The target was a Rap1a/Tai family immunity protein from Rhodocyclales.

Target sequence: MNLNGVDFLAAWTHTEPAIRERAQLYLLGVMDASEGRAWCSYSRAKSITLHELVFASLRKTSPARLQQRASLLIESALRSSLPCKVKT

Starting minibinder sequence: NSGNLSYEEIIEILKEKLRERYGYSDAEARSRVKNFVSALGLVIVVKGEEKGRKFLSENFKSLSKEEVDEIVKSLAEIVKEEPSLVFENV

In silico complex, binder last:
Amino acid sequence: MNLNGVDFLAAWTHTEPAIRERAQLYLLGVMDASEGRAWCSYSRAKSITLHELVFASLRKTSPARLQQRASLLIESALRSSLPCKVKT
Amino acid sequence: NSGNLSYEEIIEILKEKLRERYGYSDAEARSRVKNFVSALGLVIVVKGEEKGRKFLSENFKSLSKEEVDEIVKSLAEIVKEEPSLVFENV
């Protein structure tokens, strides 16, 4: 797998709408596959808000860590802000 | 071939290109360019200036080779000296 955090951010900020759309679908796929497992939304946040949260988090991530897989960095960003609670 | 563009000069150059190409308002173009320049700074730091030039040129095709080289050289210096300006100014 070659899509790291820098690759994701480059696509996310790309001037061409088609390239940005690919990054948006990638992010949506990671969120869809990981909600309820890696992170939880107990009050449905808008997807735009979640996109901004992920982008802001990745921009603060060290260059060394940004070489890791984008999907793992995205899950970590979401988990830090929207952790799953232990069910009773 | 040293860079002499300030951060704000880079933002203004690219902002006007986005406004011409896509019709963004001034505020929208500026916001998008700040995000783009933050990503360009990361590409330069992580992947090097050659990859930075490629990333910039494919995103802003109207820039000449000389303009691309000057922007990348200038941003590389800014990132070394004032990284918060590039990465925390969005």
């Amino acid at each position: 797998m070659n899509l790291n955090g820098v690759d994701f951010l480059a696509a996310w900020t790309h001037t061409e709408p088609a390239i940005r759309e690919r990054a948006q679908l990638y992010l949506l796929g990671v969120m869809d596959a990981s909600e309820g497992r890696a992170w939880c939304s107990y009050s449905r946040a808008k997807s735009i808000t979640l996109h901004e949260l992920v982008f802001a988090s990745l921009r603060k991530t060290s260059p060394a860590r940004l070489q890791q897989r984008a999907s793992l960095l995205i899950e970590s960003a979401l988990r830090s802000s929207l952790p799953c609670k232990v069910k009773t | 071939n040293s860079g002499n563009l300030s951060y704000e000069e880079i933002i203004e150059i690219l902002k006007e290109k986005l406004r011409e190409r896509y019709g963004y308002s001034d505020a929208e173009a500026r916001s998008r360019v700040k995000n783009f320049v933050s990503a360009l700074g990361l590409v330069i730091v992580v992947k090097g200036e050659e990859k930075g030039r490629k990333f910039l040129s494919e995103n802003f095709k109207s820039l000449s080779k000389e303009e691309v080289d000057e922007i990348v050289k200038s941003l590389a210096e800014i990132v070394k000296e004032e990284p918060s300006l590039v990465f925390e100014n969005v």

None of these binders was made or assayed; all structures and effects on binding are computed predictions.

The first mutant, A39S/K47R, was predicted to enhance affinity. In the binder's second helix, Ala39 had rested against target Thr13, whereas serine hydrogen-bonded to Thr13 and the backbone of target Leu9. Binder Arg47 kept the lysine's salt bridge to target Asp7 and added a hydrogen bond to target Asn4. Binder Asn35 also gained contact with target Thr13. Either mutation could have supplied the benefit, and both were carried forward as the best design so far.

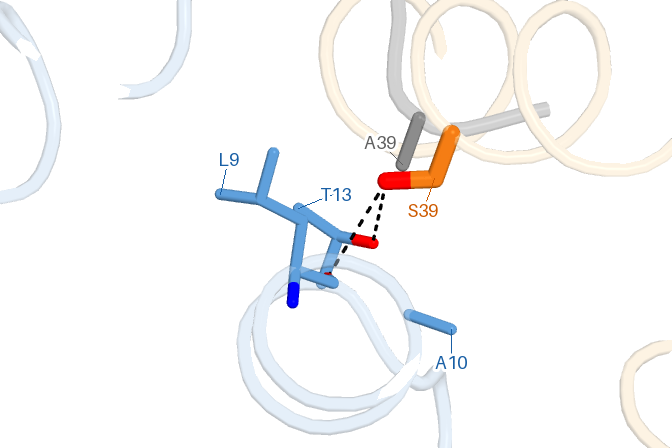
A39S beside target Leu9, Ala10 and Thr13, with the old side chain in gray, the new one in orange and target residues in blue. In every panel, a dashed line is a polar contact in that particular model; some don't hold up in repeat predictions, and the text doesn't count them.

The sequence containing L56V was predicted to bind more loosely than the best design so far and was dropped. Neither side chain at this position in the binder's third helix made lasting contact with the target, so the interface offered no explanation. Valine is shorter and less suited to helices than leucine, and may have weakened the binder's own fold.

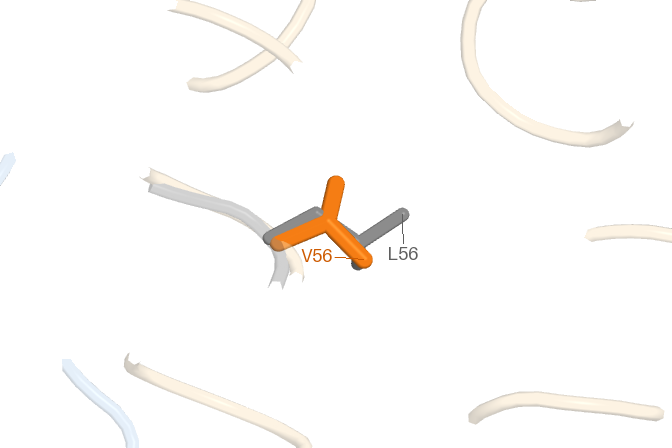
L56V, with no target residue near enough to be drawn.

With S38V/V46A, the binder was modelled as about as tight as the best design so far, which stayed in place. In its second helix, Val38 leaned on target Arg59, which serine had only grazed. Ala46 largely withdrew from target Val6, Pro63 and Gln67, where valine had packed. A gain might have offset a loss, or neither mutation mattered much.

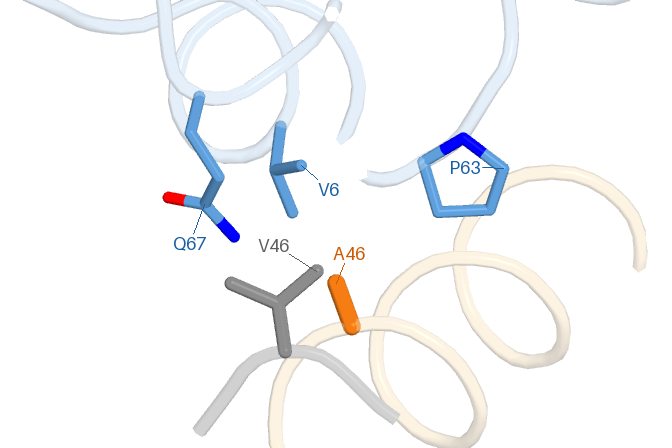
V46A with target Val6, Pro63 and Gln67.

For V33A/S57A, the prediction was roughly unchanged binding, and the pair was not kept. These positions, in the binder's second and third helices, had no persistent contact with the target before or after. Alanine suits helices and was apparently tolerated at both.

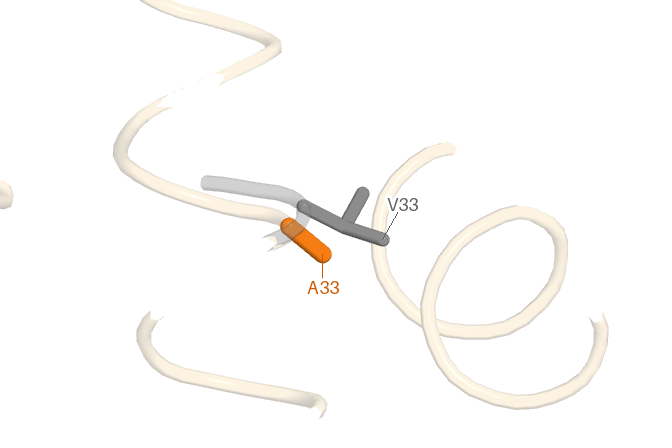
V33A, with no target residue within drawing range.

Under N59I, interaction with the target was predicted to be strongly disfavoured, and the mutant was discarded. Asn59, in the binder's third helix, had packed against and hydrogen-bonded to target His14 and Thr15, with backbone atoms on both sides taking part. The mutant could not be placed reliably on the target. Isoleucine's side chain can neither donate nor accept hydrogen bonds, so this target loop probably depended on the asparagine's amide.

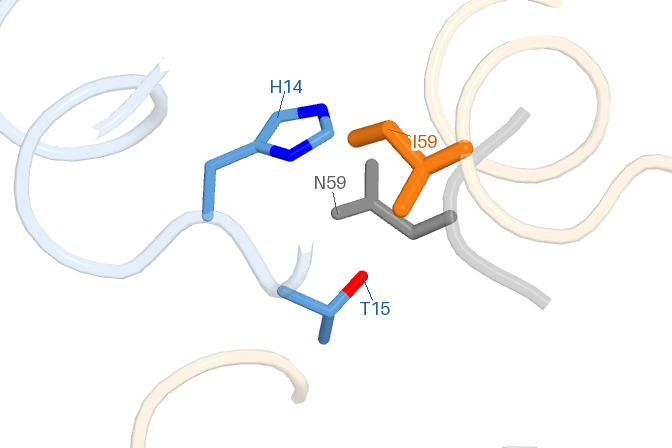
N59I with target His14 and Thr15.

S39V/F87Q was classed as affinity-reducing in the predictions and was set aside. Binder Val39 packed against target Leu9, Thr13 and Phe55 but lacked the serine's hydrogen bonds. In the binder's C-terminal loop, Phe87 had brushed target Arg59, and glutamine skimmed the stretch from Arg59 to Pro63. Binder Leu42 also lost contact with target Pro63, and binder Val90 with target Arg59. Losing the hydroxyl was a plausible cause, though F87Q could have contributed.

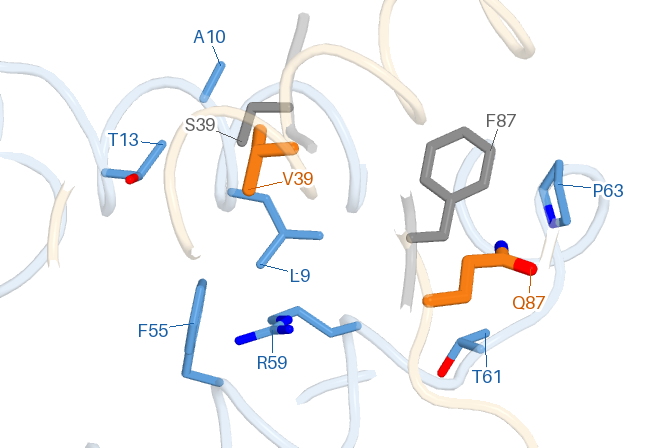
S39V/F87Q with target Leu9, Thr13, Phe55, Arg59 and Pro63 among the residues shown.

The sequence containing V46A alone was expected to bind with about the same tightness and was not adopted. Binder position 46 gave up its packing against target Val6, Pro63 and Gln67 and formed a backbone hydrogen bond to Gln67. The valine's packing therefore seemed dispensable, and the earlier S38V/V46A result needed no compensation from Val38 to explain it.

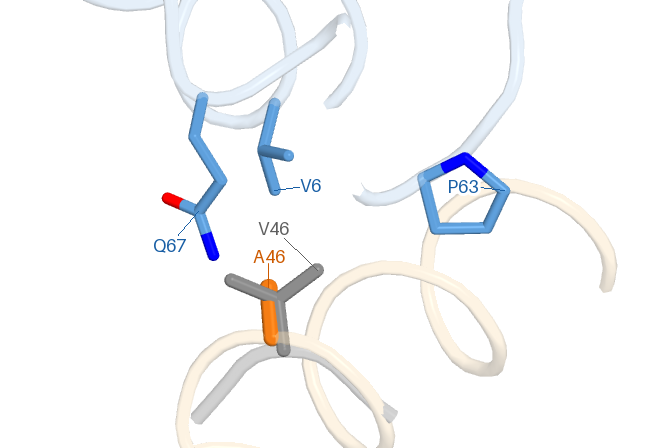
V46A alongside target Val6, Pro63 and Gln67.

With L42V, the binder was modelled as tighter than the best design so far. Leu42, in its second helix, had packed against target Pro63 and Leu66; valine kept both and also met target Val6. In the binder's C-terminal loop, Phe87 settled against target Pro63 and Glu88 formed a salt bridge with target Arg59, while Val90 lost contact with that arginine. The shorter side chain may have let the helix sit more snugly on this hydrophobic patch. L42V joined A39S/K47R in the best design so far.

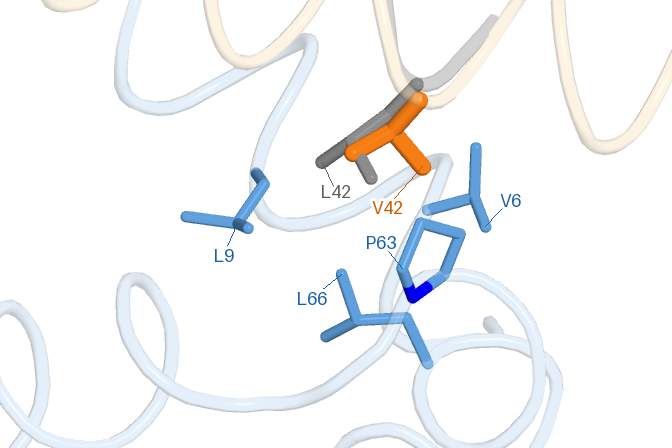
L42V with target Val6, Leu9, Pro63 and Leu66.

For V46F, the prediction was much worse binding, and the mutation was dropped. Binder Val46 had fitted against target Val6, Pro63 and Gln67, but phenylalanine left no dependable model of the complex. Since alanine had been tolerated, the likely problem was an aromatic ring too large for the space.

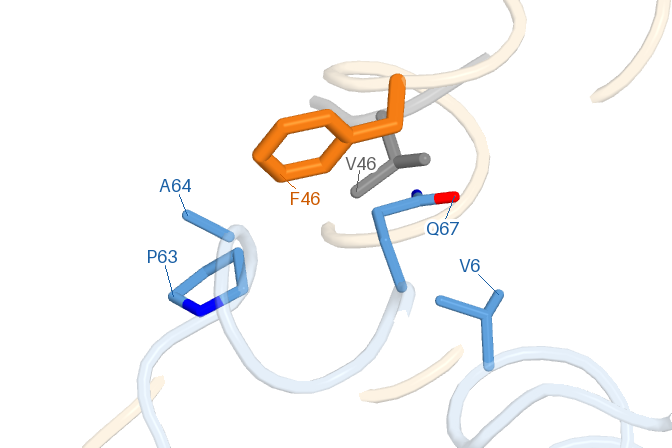
V46F with target Val6, Pro63, Ala64 and Gln67.

Under L18A, the computed interaction was heavily disfavoured, and leucine was retained. Leu18, in the binder's first helix, had packed against target Thr15, and with alanine the binding arrangement became uncertain. A lone methyl group probably left a gap beside the threonine, and may also have loosened the packing between the binder's helices.

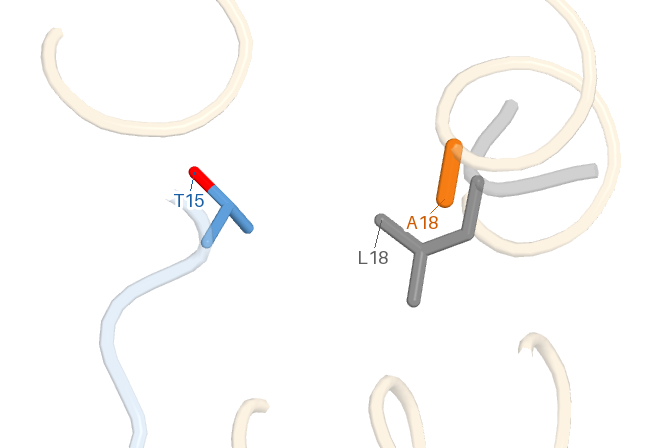
L18A next to target Thr15.

V45K/R47Y was predicted to reduce affinity and was not carried forward. In the binder's second helix, Lys45 lay against target Pro63 as valine had. Tyr47 preserved the arginine's contact with target Val6 and hydrogen-bonded to target Asn4 and Asp7, but could not form the salt bridge to Asp7. Binder Ser38, Glu88 and Asn89 also lost contacts around target Arg59 and Lys60. The missing charge pair may have mattered, as may placing a lysine on a hydrophobic patch.

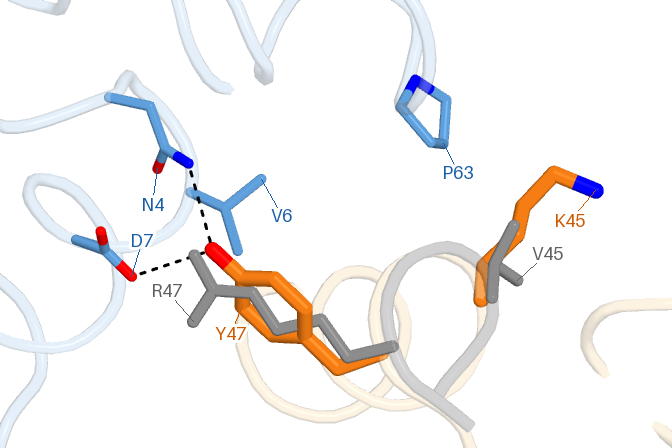
V45K/R47Y with target Asn4, Val6, Asp7 and Pro63.

The sequence containing E58D/F60Y bound with essentially unchanged predicted tightness, so the best design so far stood. Position 58, in the binder's third helix, only grazed target His14 with either acidic side chain. In the following loop, binder Tyr60 packed against target Thr15 as phenylalanine had. Both mutations conserved the local chemistry, and the loss of binder Ser38's hydrogen bond to target Arg59 had no evident cost.

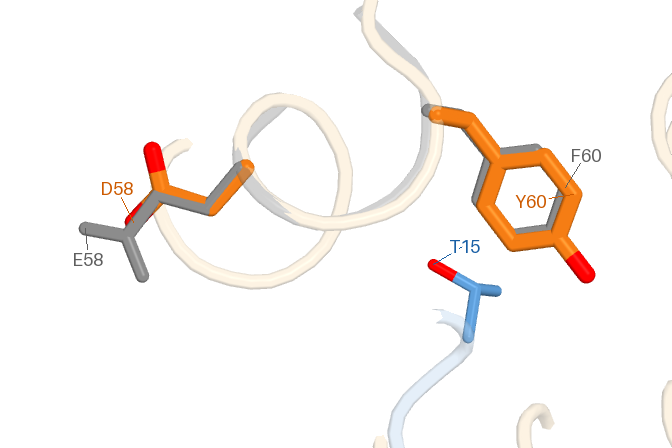
E58D/F60Y with target Thr15.

With L18I/F55L, the binder was modelled as roughly as tight as the best design so far, and neither mutation was kept. Binder Ile18 touched target Thr15 more lightly than leucine had, and binder Asn59 lost a hydrogen bond to that threonine. In the binder's third helix, Leu55 took over the phenylalanine's packing against target Ala10. Medium-sized aliphatic side chains appeared adequate at both positions.

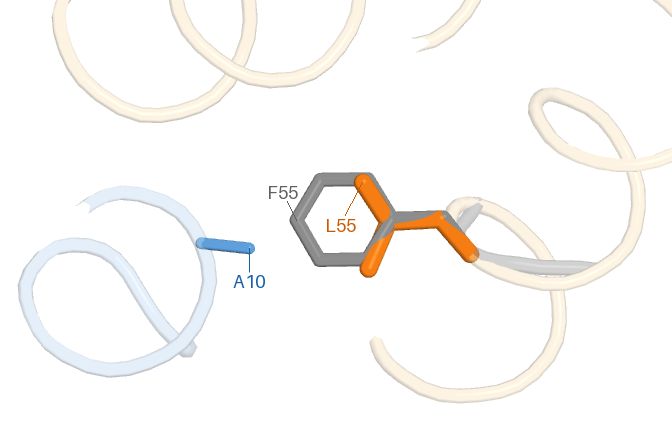
F55L beside target Ala10.

For S39A/R47N, the prediction was far worse binding, and the pair was rejected. No trustworthy bound structure emerged. Alanine removed the hydroxyl that had linked binder Ser39 to target Leu9 and Thr13, while asparagine was shorter than binder Arg47 and had no charge to pair with target Asp7. The starting design had docked with Ala39 and Lys47, which cast suspicion on R47N or the combined loss, though neither mutation was tried alone.

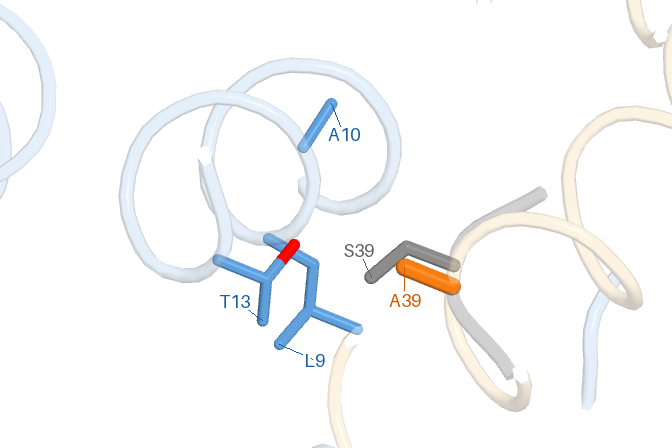
S39A with target Leu9, Ala10 and Thr13.

Under E88Q, the predicted interaction was little affected, and glutamate stayed. Gln88, in the binder's C-terminal loop, still packed against target Arg59 and Lys60 but gave up the salt bridge to Arg59. Binder Ser38 also lost its hydrogen bond to that arginine. These polar links seemed to add little, perhaps because water competed for them.

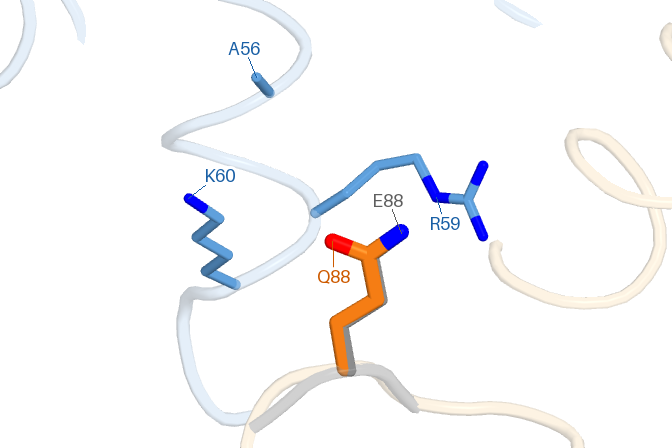
E88Q with target Ala56, Arg59 and Lys60.

L18Y was predicted to reduce affinity sharply and was discarded. Binder Tyr18 still packed against target Thr15 and added a hydrogen bond to target Arg20. However, binder Glu88 lost its packing and salt bridge with target Arg59, and binder Asn89 left target Lys60, while binder Val90 regained Arg59. Given the E88Q result, the salt bridge was unlikely to explain so large a drop. More plausibly, the bulky ring disturbed how the binder sat, at a position where alanine had been too small.

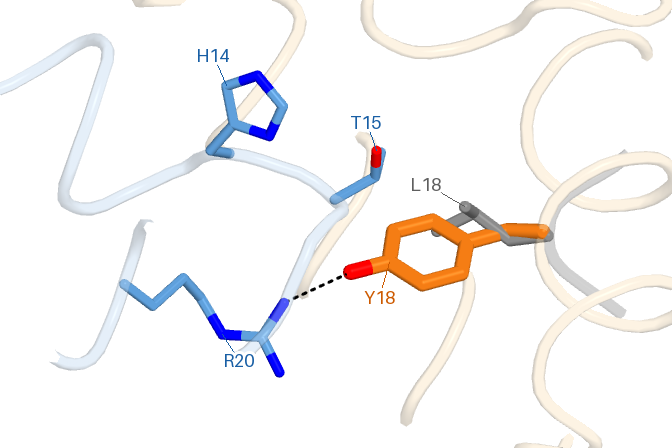
L18Y with target His14, Thr15 and Arg20.

The sequence containing F55E was expected to bind more loosely and was not kept. Binder Phe55 had covered target Ala10, whereas glutamate made only glancing contact with Ala10 and His14. Binder Ser39 also lost its hydrogen bond to the backbone of target Leu9, while gaining packing against target Thr13. Since leucine had been tolerated here alongside L18I, the site probably needed a hydrophobic side chain, though not necessarily a ring.

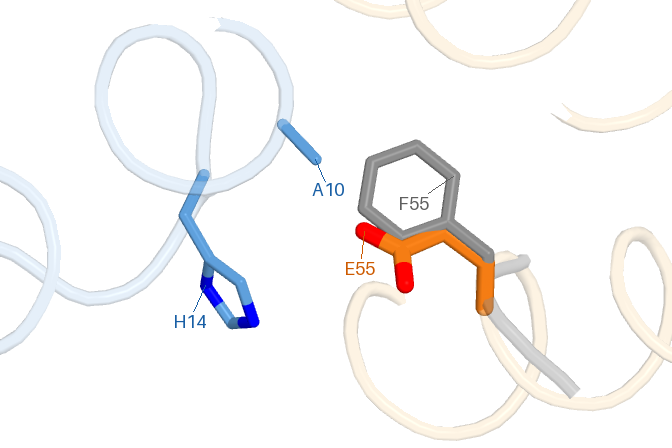
F55E with target Ala10 and His14.

With F60Y alone, the binder was modelled as about as tight as the best design so far, which was retained. Either aromatic residue in this binder loop packed against target Thr15, and the added hydroxyl found no partner on the target. As with E58D/F60Y, binder Ser38 lost its hydrogen bond to target Arg59 without apparent harm.

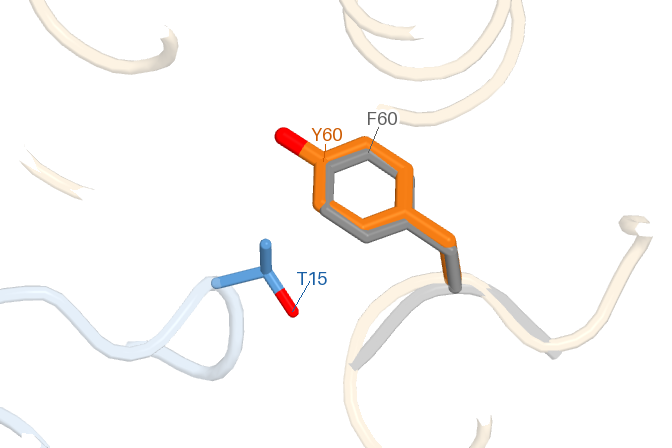
F60Y next to target Thr15.

For V42I/E88L, the prediction was much worse binding, and both mutations were dropped. Binder Ile42 met target Val6, Pro63 and Leu66 just as valine had. Binder Leu88 kept contact with target Lys60 but lost both the packing and the salt bridge with Arg59, and binder Asn89 lost Lys60. E88Q had suggested that the charge was dispensable, so crowding at position 42 or a greasy residue beside basic ones were likelier causes. The contacts did not distinguish them.

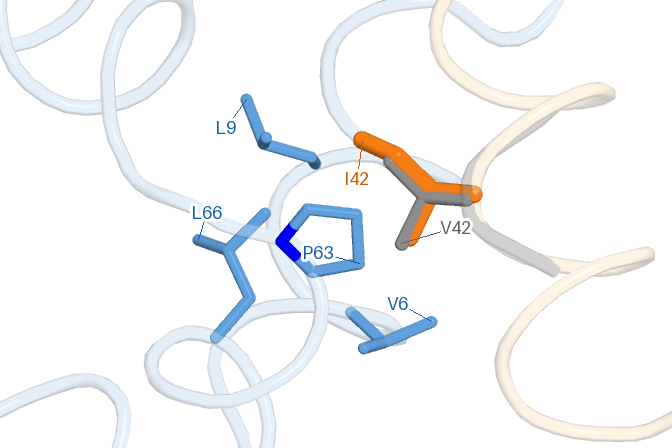
V42I with target Val6, Leu9, Pro63 and Leu66.

The best design overall was A39S/L42V/K47R. It was predicted to bind far better than the starting design, with a confidently modelled interface.

Final sequence: NSGNLSYEEIIEILKEKLRERYGYSDAEARSRVKNFVSSLGVVIVVRGEEKGRKFLSENFKSLSKEEVDEIVKSLAEIVKEEPSLVFENV

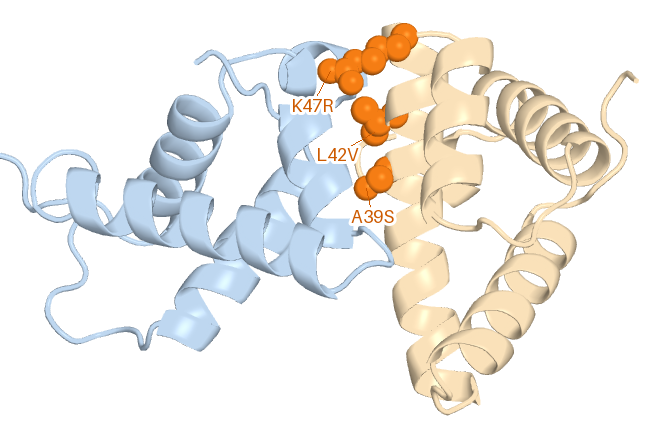
The whole final complex, with the target in pale blue, the binder in pale orange and the side chains that differ from the start as orange spheres.

The predictions favoured a binder that held the target's His14–Thr15 loop with both hydrogen bonds and close packing. That meant asparagine at binder position 59 and a medium-sized aliphatic residue at 18, with phenylalanine or tyrosine at 60. Binder Tyr22, never varied, also hydrogen-bonded to target Thr15 and Glu16. Nearby, target Ala10 was best covered by a hydrophobic residue at binder position 55.

Along the binder's second helix, the predictions favoured compact side chains facing target Val6, Pro63 and Leu66: valine at 42, and valine or alanine at 46. They also favoured serine at 39, bonding to target Leu9 and Thr13, together with arginine at 47, reaching target Asn4 and Asp7, although those two contributions were never separated. Binder position 88 accepted glutamate or glutamine beside target Arg59 and Lys60.

The binder mutations to avoid, by these predictions, were an aromatic ring at 46, alanine or tyrosine at 18, isoleucine at 59, glutamate at 55 and, away from the interface, valine at 56. Pairs that removed the hydroxyl at 39 or the positive charge at 47 were also disfavoured, as was V42I/E88L.